Interviewer: The target is a TFIIS-type domain-containing protein from Chloroflexota, possibly just one domain of it. The binder is an antibody Fv, with each chain numbered sequentially.

Target: MTQLSFTQKFFKMISSKQGFEAMQQESKTWMVQCSNCKYEQSIWDIGGIRSGASGNPKTYMKCSNCNQRNWHSIYRKES

Starting design: VH: EVQLVESGGGLVQPGGSLRLSCAASGFTFSKQLMTWVRQAPGKGLEWVSVIDDEGDASYADSVKGRFTISRHNSKNTLFLQMNSLRAEDTAVYYCARFLGERQKTVWGQGTTVTVSS VL: DIQMTQSPSSLSASVGDRVTITCRASQSDFGPINWYQQKPGKAPKLLIFAIYRLITGAPSRFSGSGSGTDFTLTISSLQPEDFATYYCQQQDINSGWTFGQGTKLEIK

In silico complex, binder last:
Amino acid sequence: MTQLSFTQKFFKMISSKQGFEAMQQESKTWMVQCSNCKYEQSIWDIGGIRSGASGNPKTYMKCSNCNQRNWHSIYRKES
Amino acid sequence: EVQLVESGGGLVQPGGSLRLSCAASGFTFSKQLMTWVRQAPGKGLEWVSVIDDEGDASYADSVKGRFTISRHNSKNTLFLQMNSLRAEDTAVYYCARFLGERQKTVWGQGTTVTVSS
Amino acid sequence: DIQMTQSPSSLSASVGDRVTITCRASQSDFGPINWYQQKPGKAPKLLIFAIYRLITGAPSRFSGSGSGTDFTLTISSLQPEDFATYYCQQQDINSGWTFGQGTKLEIK
Repeated sequence: MTQLSFTQKFFKMISSKQGFEAMQQESKTWMVQCSNCKYEQSIWDIGGIRSGASGNPKTYMKCSNCNQRNWHSIYRKES
Repeated sequence: EVQLVESGGGLVQPGGSLRLSCAASGFTFSKQLMTWVRQAPGKGLEWVSVIDDEGDASYADSVKGRFTISRHNSKNTLFLQMNSLRAEDTAVYYCARFLGERQKTVWGQGTTVTVSS
Repeated sequence: DIQMTQSPSSLSASVGDRVTITCRASQSDFGPINWYQQKPGKAPKLLIFAIYRLITGAPSRFSGSGSGTDFTLTISSLQPEDFATYYCQQQDINSGWTFGQGTKLEIK
């Protein structure tokens, strides 16, 4: 994605510059992986924001790589 | 000082059309993400549509194919063209600003759309 | 689409009470939630964005928390002007922007 999603634009507009930069950096550390083909993207790359949240949830969505709806794991990439 | 004023609501029969307008003042309209949210009588809020500064739009499933959001930046005006109206489209329609600096989110006062036979 | 379910649907409380309203998303997504206040006959106002961040100018008695699918709005000491309907809202890149059904907070 070469530009901000509507969600990312919304949070950019209502946040301070520092607050949004922190959300962006944190969102880049969170990964989403398709359970079927194992394709992995950061939450930032798919147009999302994940900041201030914890846990490793799963979500049901269409995978952009294999084009199937599958469960995706969400996890923080270790530093 | 930032203001949004909706207009164009009214009574219309099912299958009819209306065009809502939202006049904006007090900010740089052309750089803003703008949205429509509606509220049926006695019900909660429902998102309708959003348009970004480049004119790209997104819609709630309930209105896709029937509603079109647009903007006229030189006139500081946001529009919602509503076609094939149904009874469930009856609501107060608000426009809102979501882009800009660390300022309050701004909503208009709303315009009422009633779809009735 | 993601569904947002608020609890309770309504509640009565007295000035000075601590009030907690919860919001549950039907699944985890990629947008943090916001909280709005709406008084009768008025447009909604944003109170809290990105789970816990208080909008500039909002009273400090409002706070937000949560993670995953479960989110909470707390009013630490209820004031007369806080009687309103409160909405959570999630911005999901897959299903769009979804509001909860609202929680009406009334004076006891």

What is the site like?

Designer: A helical stretch carrying F6, T7, K9, F10, F11, M13 and I14 lies beside loops and strands that include I49 and T59. Binder residues carry VH or VL; the rest are the target's. All structures and effects of sequence changes are inferred from predictions, not measured.

Interviewer: Does VL N34->F + VL Y52->F strengthen predicted binding over the start?

Designer: No, it weakens greatly. VL N34 originally packs against F11, while VL Y52 only grazes G52. The variant has no reliable pose, so crowding near F11 is only a guess.

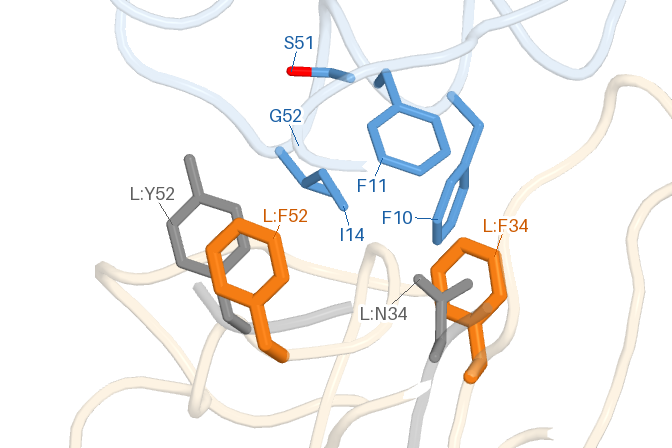
VL N34->F + VL Y52->F near target F11 and G52, with old side chains gray, new ones orange and target residues blue. Throughout, dashed lines are the polar contacts of just the one model drawn; the text follows the consensus of the predictions, so the two can differ.

Interviewer: Is VH L99->I + VL Q91->L a predicted downgrade from the start?

Designer: No, a large upgrade, and both replacements carry forward. VL L91 keeps the backbone hydrogen bond to T7 and the packing on F10 and F11, where a hydrophobic side chain plausibly suits better than an amide. VL D92 gains a backbone bond to T7, while VH I99 only brushes M13 and I14. Neither replacement is tested alone.

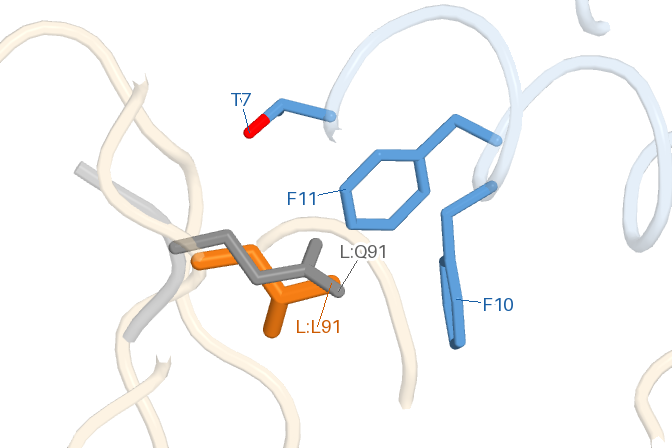
VL Q91->L beside target T7, F10 and F11.

Interviewer: Does VH G100->N + VL F49->M hurt or help predicted binding?

Designer: It hurts, relative to the best design so far. VH N100 keeps its backbone bond to M13 and adds packing on I14. At framework position VL 49, methionine still meets F11, I14 and S15 but loses M23, so the broad ring may cover this patch better.

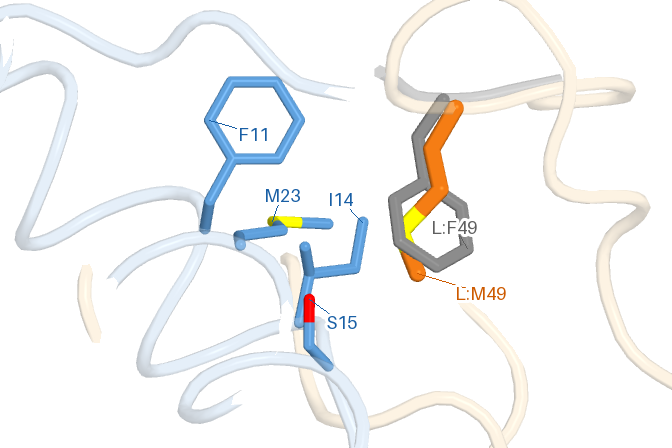
VL F49->M with target F11, I14, S15 and M23.

Interviewer: Is VH A57->P + VL D92->S predicted to bind more tightly or more loosely?

Designer: About as well, so neither is kept. VH 57 stays at the fringe of F6. VL 92 bonds to T7 through its backbone, which serine offers just as aspartate does.

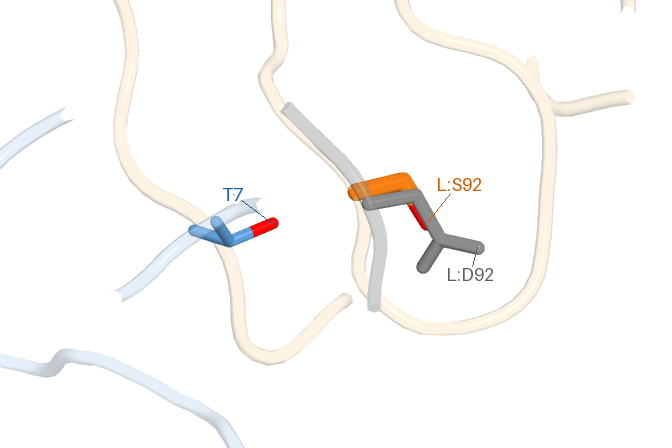
VL D92->S beside target T7.

Interviewer: Does VL P32->A + VL N34->Y bring stronger predicted binding?

Designer: No, far weaker. VL P32 packs on F11 and I49, and VL N34 on F11, but the variant cannot be placed with confidence. Both aromatic replacements at VL 34 accompany this result, suggesting limited room, though each comes with another change.

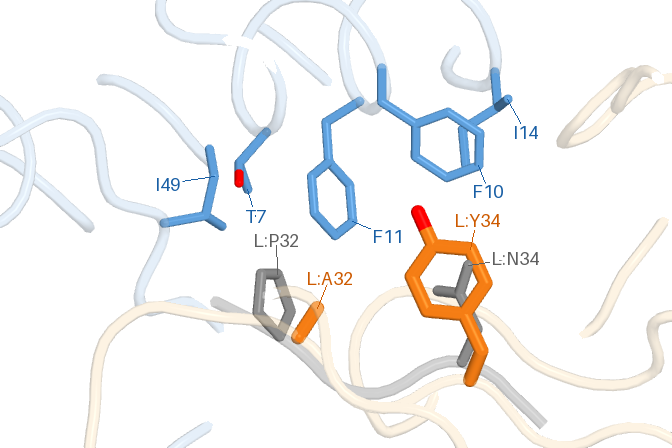
VL P32->A + VL N34->Y near target F11 and I49.

Interviewer: Should VH Q32->H + VL D29->G count as a predicted downgrade?

Designer: No, an upgrade, and it becomes the best design so far. VH H32 packs on M13, where glutamine has no steady contact; a ring against methionine may help. VL 29 makes no lasting contact either way, though glycine could let CDR-L1 adjust. VL Q27 gains hydrogen bonds to T59 and Y60, and VL W97 to T7. The credit cannot be divided.

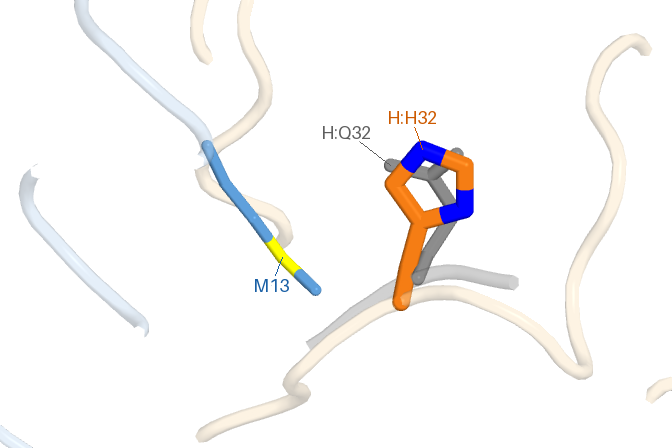
VH Q32->H beside target M13.

Interviewer: Say whether VH G100->K + VH Q103->R hurts or helps in the prediction.

Designer: Neither, so the design stays unchanged. These CDR-H3 positions only skim the stretch from M13 to S16, before and after, and the new positive charges find no salt bridge.

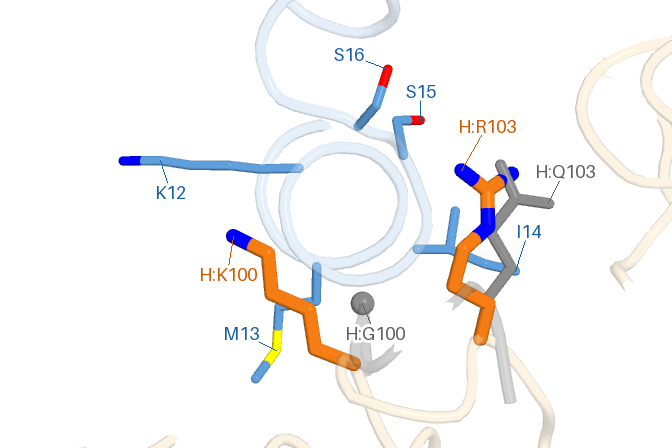
VH G100->K + VH Q103->R near target M13, I14, S15 and S16.

Interviewer: Is predicted binding tighter or looser with VH G100->K + VL F30->Q?

Designer: About the same, and neither is adopted. VH K100 remains peripheral. VL F30 packs against V32, I43, I46, T59, M61 and I74; glutamine retains only the I46 packing and the backbone bond to I49. Its new hydrogen bond to T59 may compensate, but the contacts don't fully explain the tolerance.

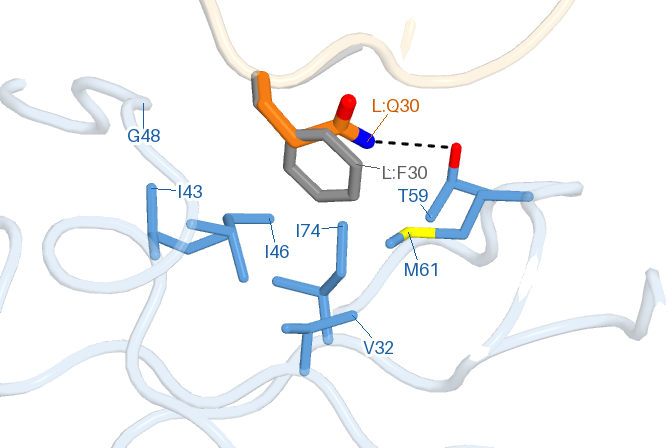
VL F30->Q among target V32, I43, I46, T59, M61 and I74.

Interviewer: Does VH Q103->R + VL I93->V strengthen modelled binding?

Designer: No, it matches the best design so far, which stays. Arginine now rests on I14 and S15, while the shorter valine keeps G47 but loses I46. These changes may cancel, or both may matter little.

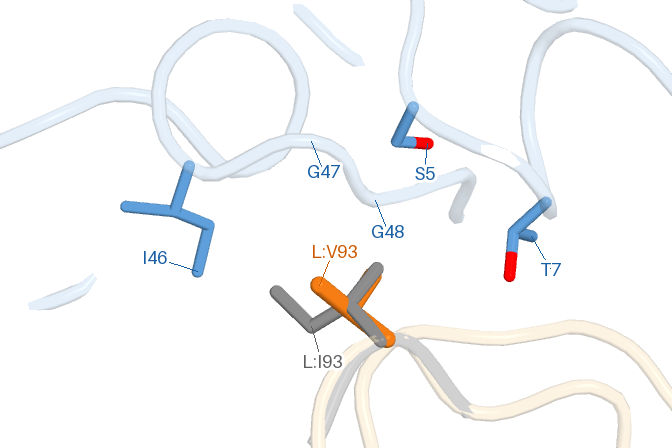
VL I93->V near target I46 and G47.

Interviewer: Would VH V50->I + VL I55->L be a predicted downgrade?

Designer: No, a lateral move, and it is not kept. VH 50 packs on F6 with either side chain. VL L55 lets go of I14, and the VL W97 bond to T7 disappears, so those contacts seem dispensable here.

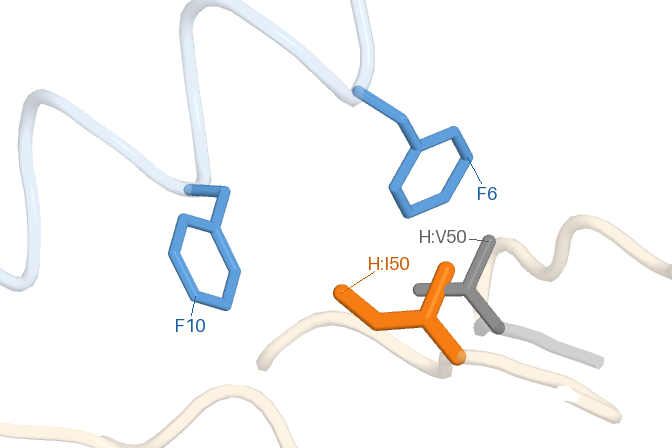
VH V50->I beside target F6 and F10.

Interviewer: Does VH D52->P + VL P32->V help or hurt computed binding?

Designer: It hurts badly. Proline at VH 52 removes a salt bridge to K9 and packing on F6; VH L33 also loses K9, and VH E54 its bond to Q3. VL V32 still packs on F11 and I49. That points toward the CDR-H2 change, without isolating it.

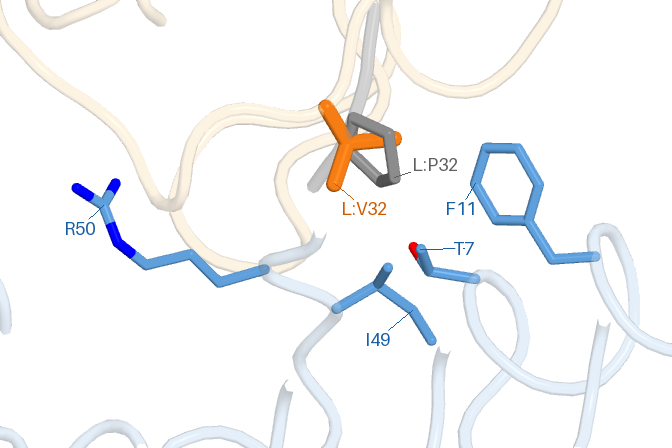
VL P32->V near target F11 and I49.

Interviewer: Should we expect VH S58->N + VL Q27->F to bind more tightly or more loosely?

Designer: About equally in the prediction, so nothing changes. VH 58 still packs on F6. Phenylalanine cannot make glutamine's hydrogen bonds to T59 and the Y60 backbone, but a new backbone bond between VL G66 and S54 may offset that.

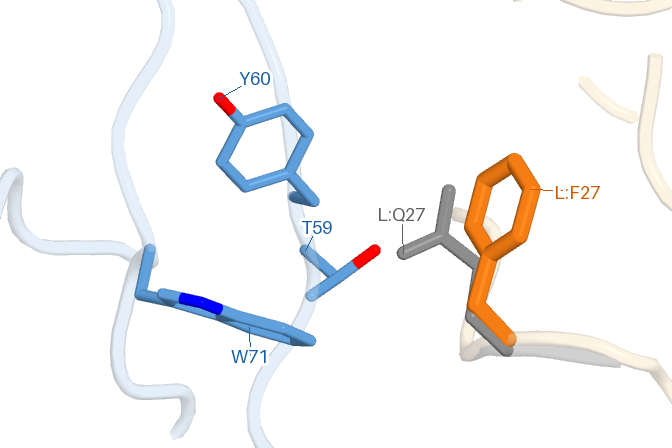
VL Q27->F near target T59, Y60 and W71.

Interviewer: Does VH K31->R + VL F49->L give stronger predicted binding?

Designer: No, it weakens. VH 31 loses a faint touch on M13. VL L49 holds F11 and I14 but no longer reaches S15 or M23. As with methionine, the lost ring is a plausible cause, although other contacts slip too.

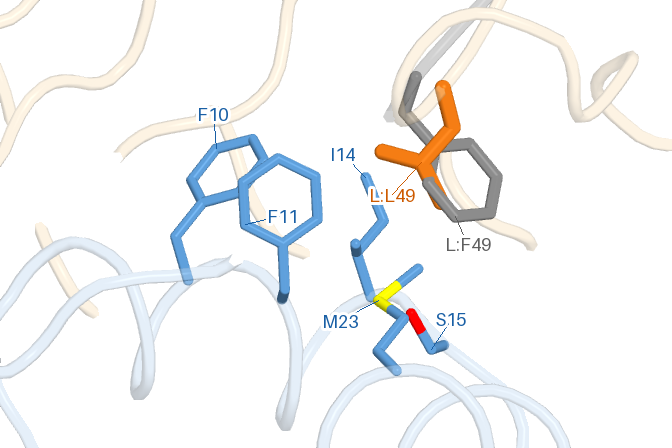
VL F49->L with target F11, I14, S15 and M23.

Interviewer: Is VH Q103->L + VL I55->F expected to be a downgrade?

Designer: No, it is predicted to be level, and is left behind. VH L103 gives up only glancing contacts with I14 and S16. VL F55 packs on I14 as isoleucine does, so the extra bulk seems to add nothing.

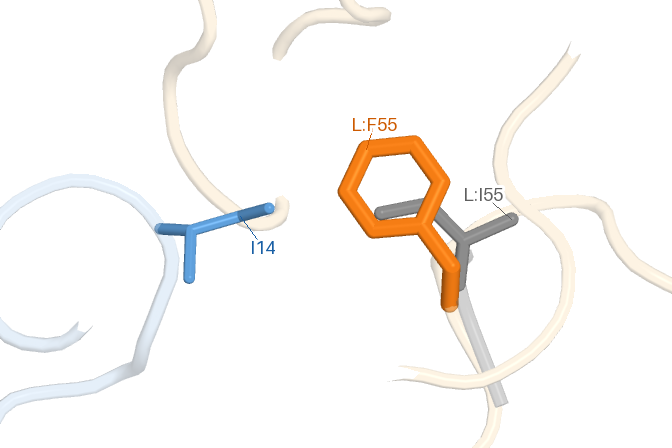
VL I55->F beside target I14.

Interviewer: In the model, does VH A57->V + VH I99->S hurt or help?

Designer: Neither, and both are dropped. VH 57 still just grazes F6, and VH 99 grazes M13 and I14. Tolerance of serine hints that the earlier large gain owes more to VL L91 than to VH I99.

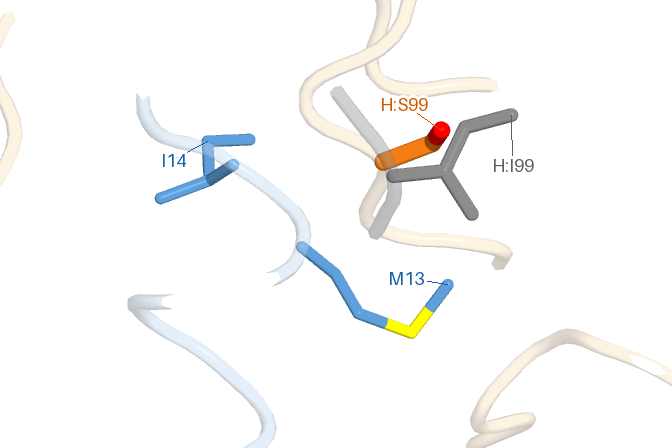
VH I99->S near target M13 and I14.

Interviewer: Does VL F30->T + VL L91->V make predicted binding tighter or looser?

Designer: Much looser. VL T30 keeps I46 and the backbone bond to I49 but sheds the other packing, without the T59 bond glutamine makes. VL V91 packs on T7, F10 and F11 yet loses its backbone bond to T7, and VL F49 slips off M23. Since glutamine is tolerated at VL 30, the shorter, branched valine is suspect, but either replacement could contribute.

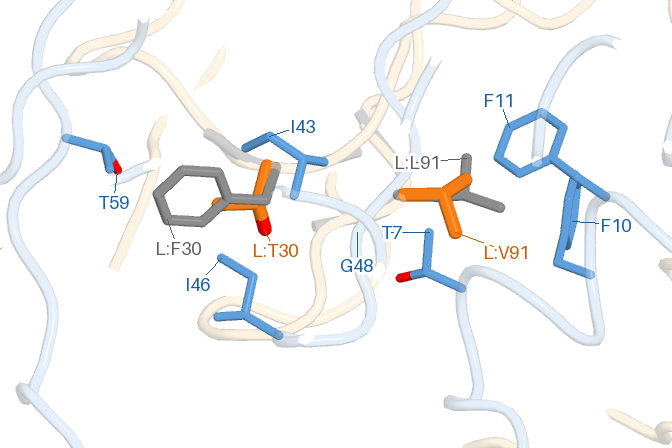
VL F30->T + VL L91->V near target T7, F10, F11, I46 and T59.

Interviewer: Which design comes out best overall?

Designer: The one carrying VH Q32->H + VH L99->I + VL D29->G + VL Q91->L. It is predicted to bind far better than the start, with a confidently modelled interface.

Final design: VH: EVQLVESGGGLVQPGGSLRLSCAASGFTFSKHLMTWVRQAPGKGLEWVSVIDDEGDASYADSVKGRFTISRHNSKNTLFLQMNSLRAEDTAVYYCARFIGERQKTVWGQGTTVTVSS VL: DIQMTQSPSSLSASVGDRVTITCRASQSGFGPINWYQQKPGKAPKLLIFAIYRLITGAPSRFSGSGSGTDFTLTISSLQPEDFATYYCQQLDINSGWTFGQGTKLEIK

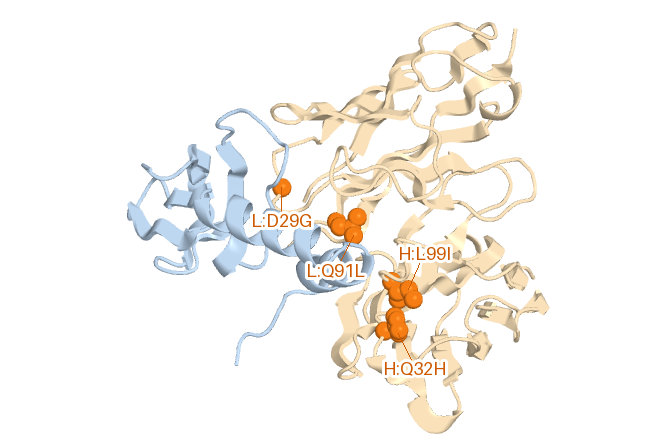
The whole final complex, with the target pale blue, the binder pale orange and side chains that differ from the start as orange spheres.

Interviewer: What does this target want from a binder?

Designer: The predictions favor hydrophobic cover for its helix: leucine at VL 91 against F10 and F11, with a backbone bond to T7, and phenylalanine at VL 49 spanning F11, I14 and M23. They favor aspartate at VH 52 facing K9, which VH D53 also engages, and histidine at VH 32 against M13, together with glycine at VL 29. VL 30 accepts phenylalanine in the hydrophobic patch around I46, or glutamine bonding to T59. Peripheral positions such as VH 57 and VH 103 tolerate change without predicted gain.

They argue for keeping VL P32 and against aromatics at VL 34, smaller side chains at VL 49, proline at VH 52, and shortening VL 30 and VL 91 together. Because the replacements come in pairs, each single-position preference remains an inference.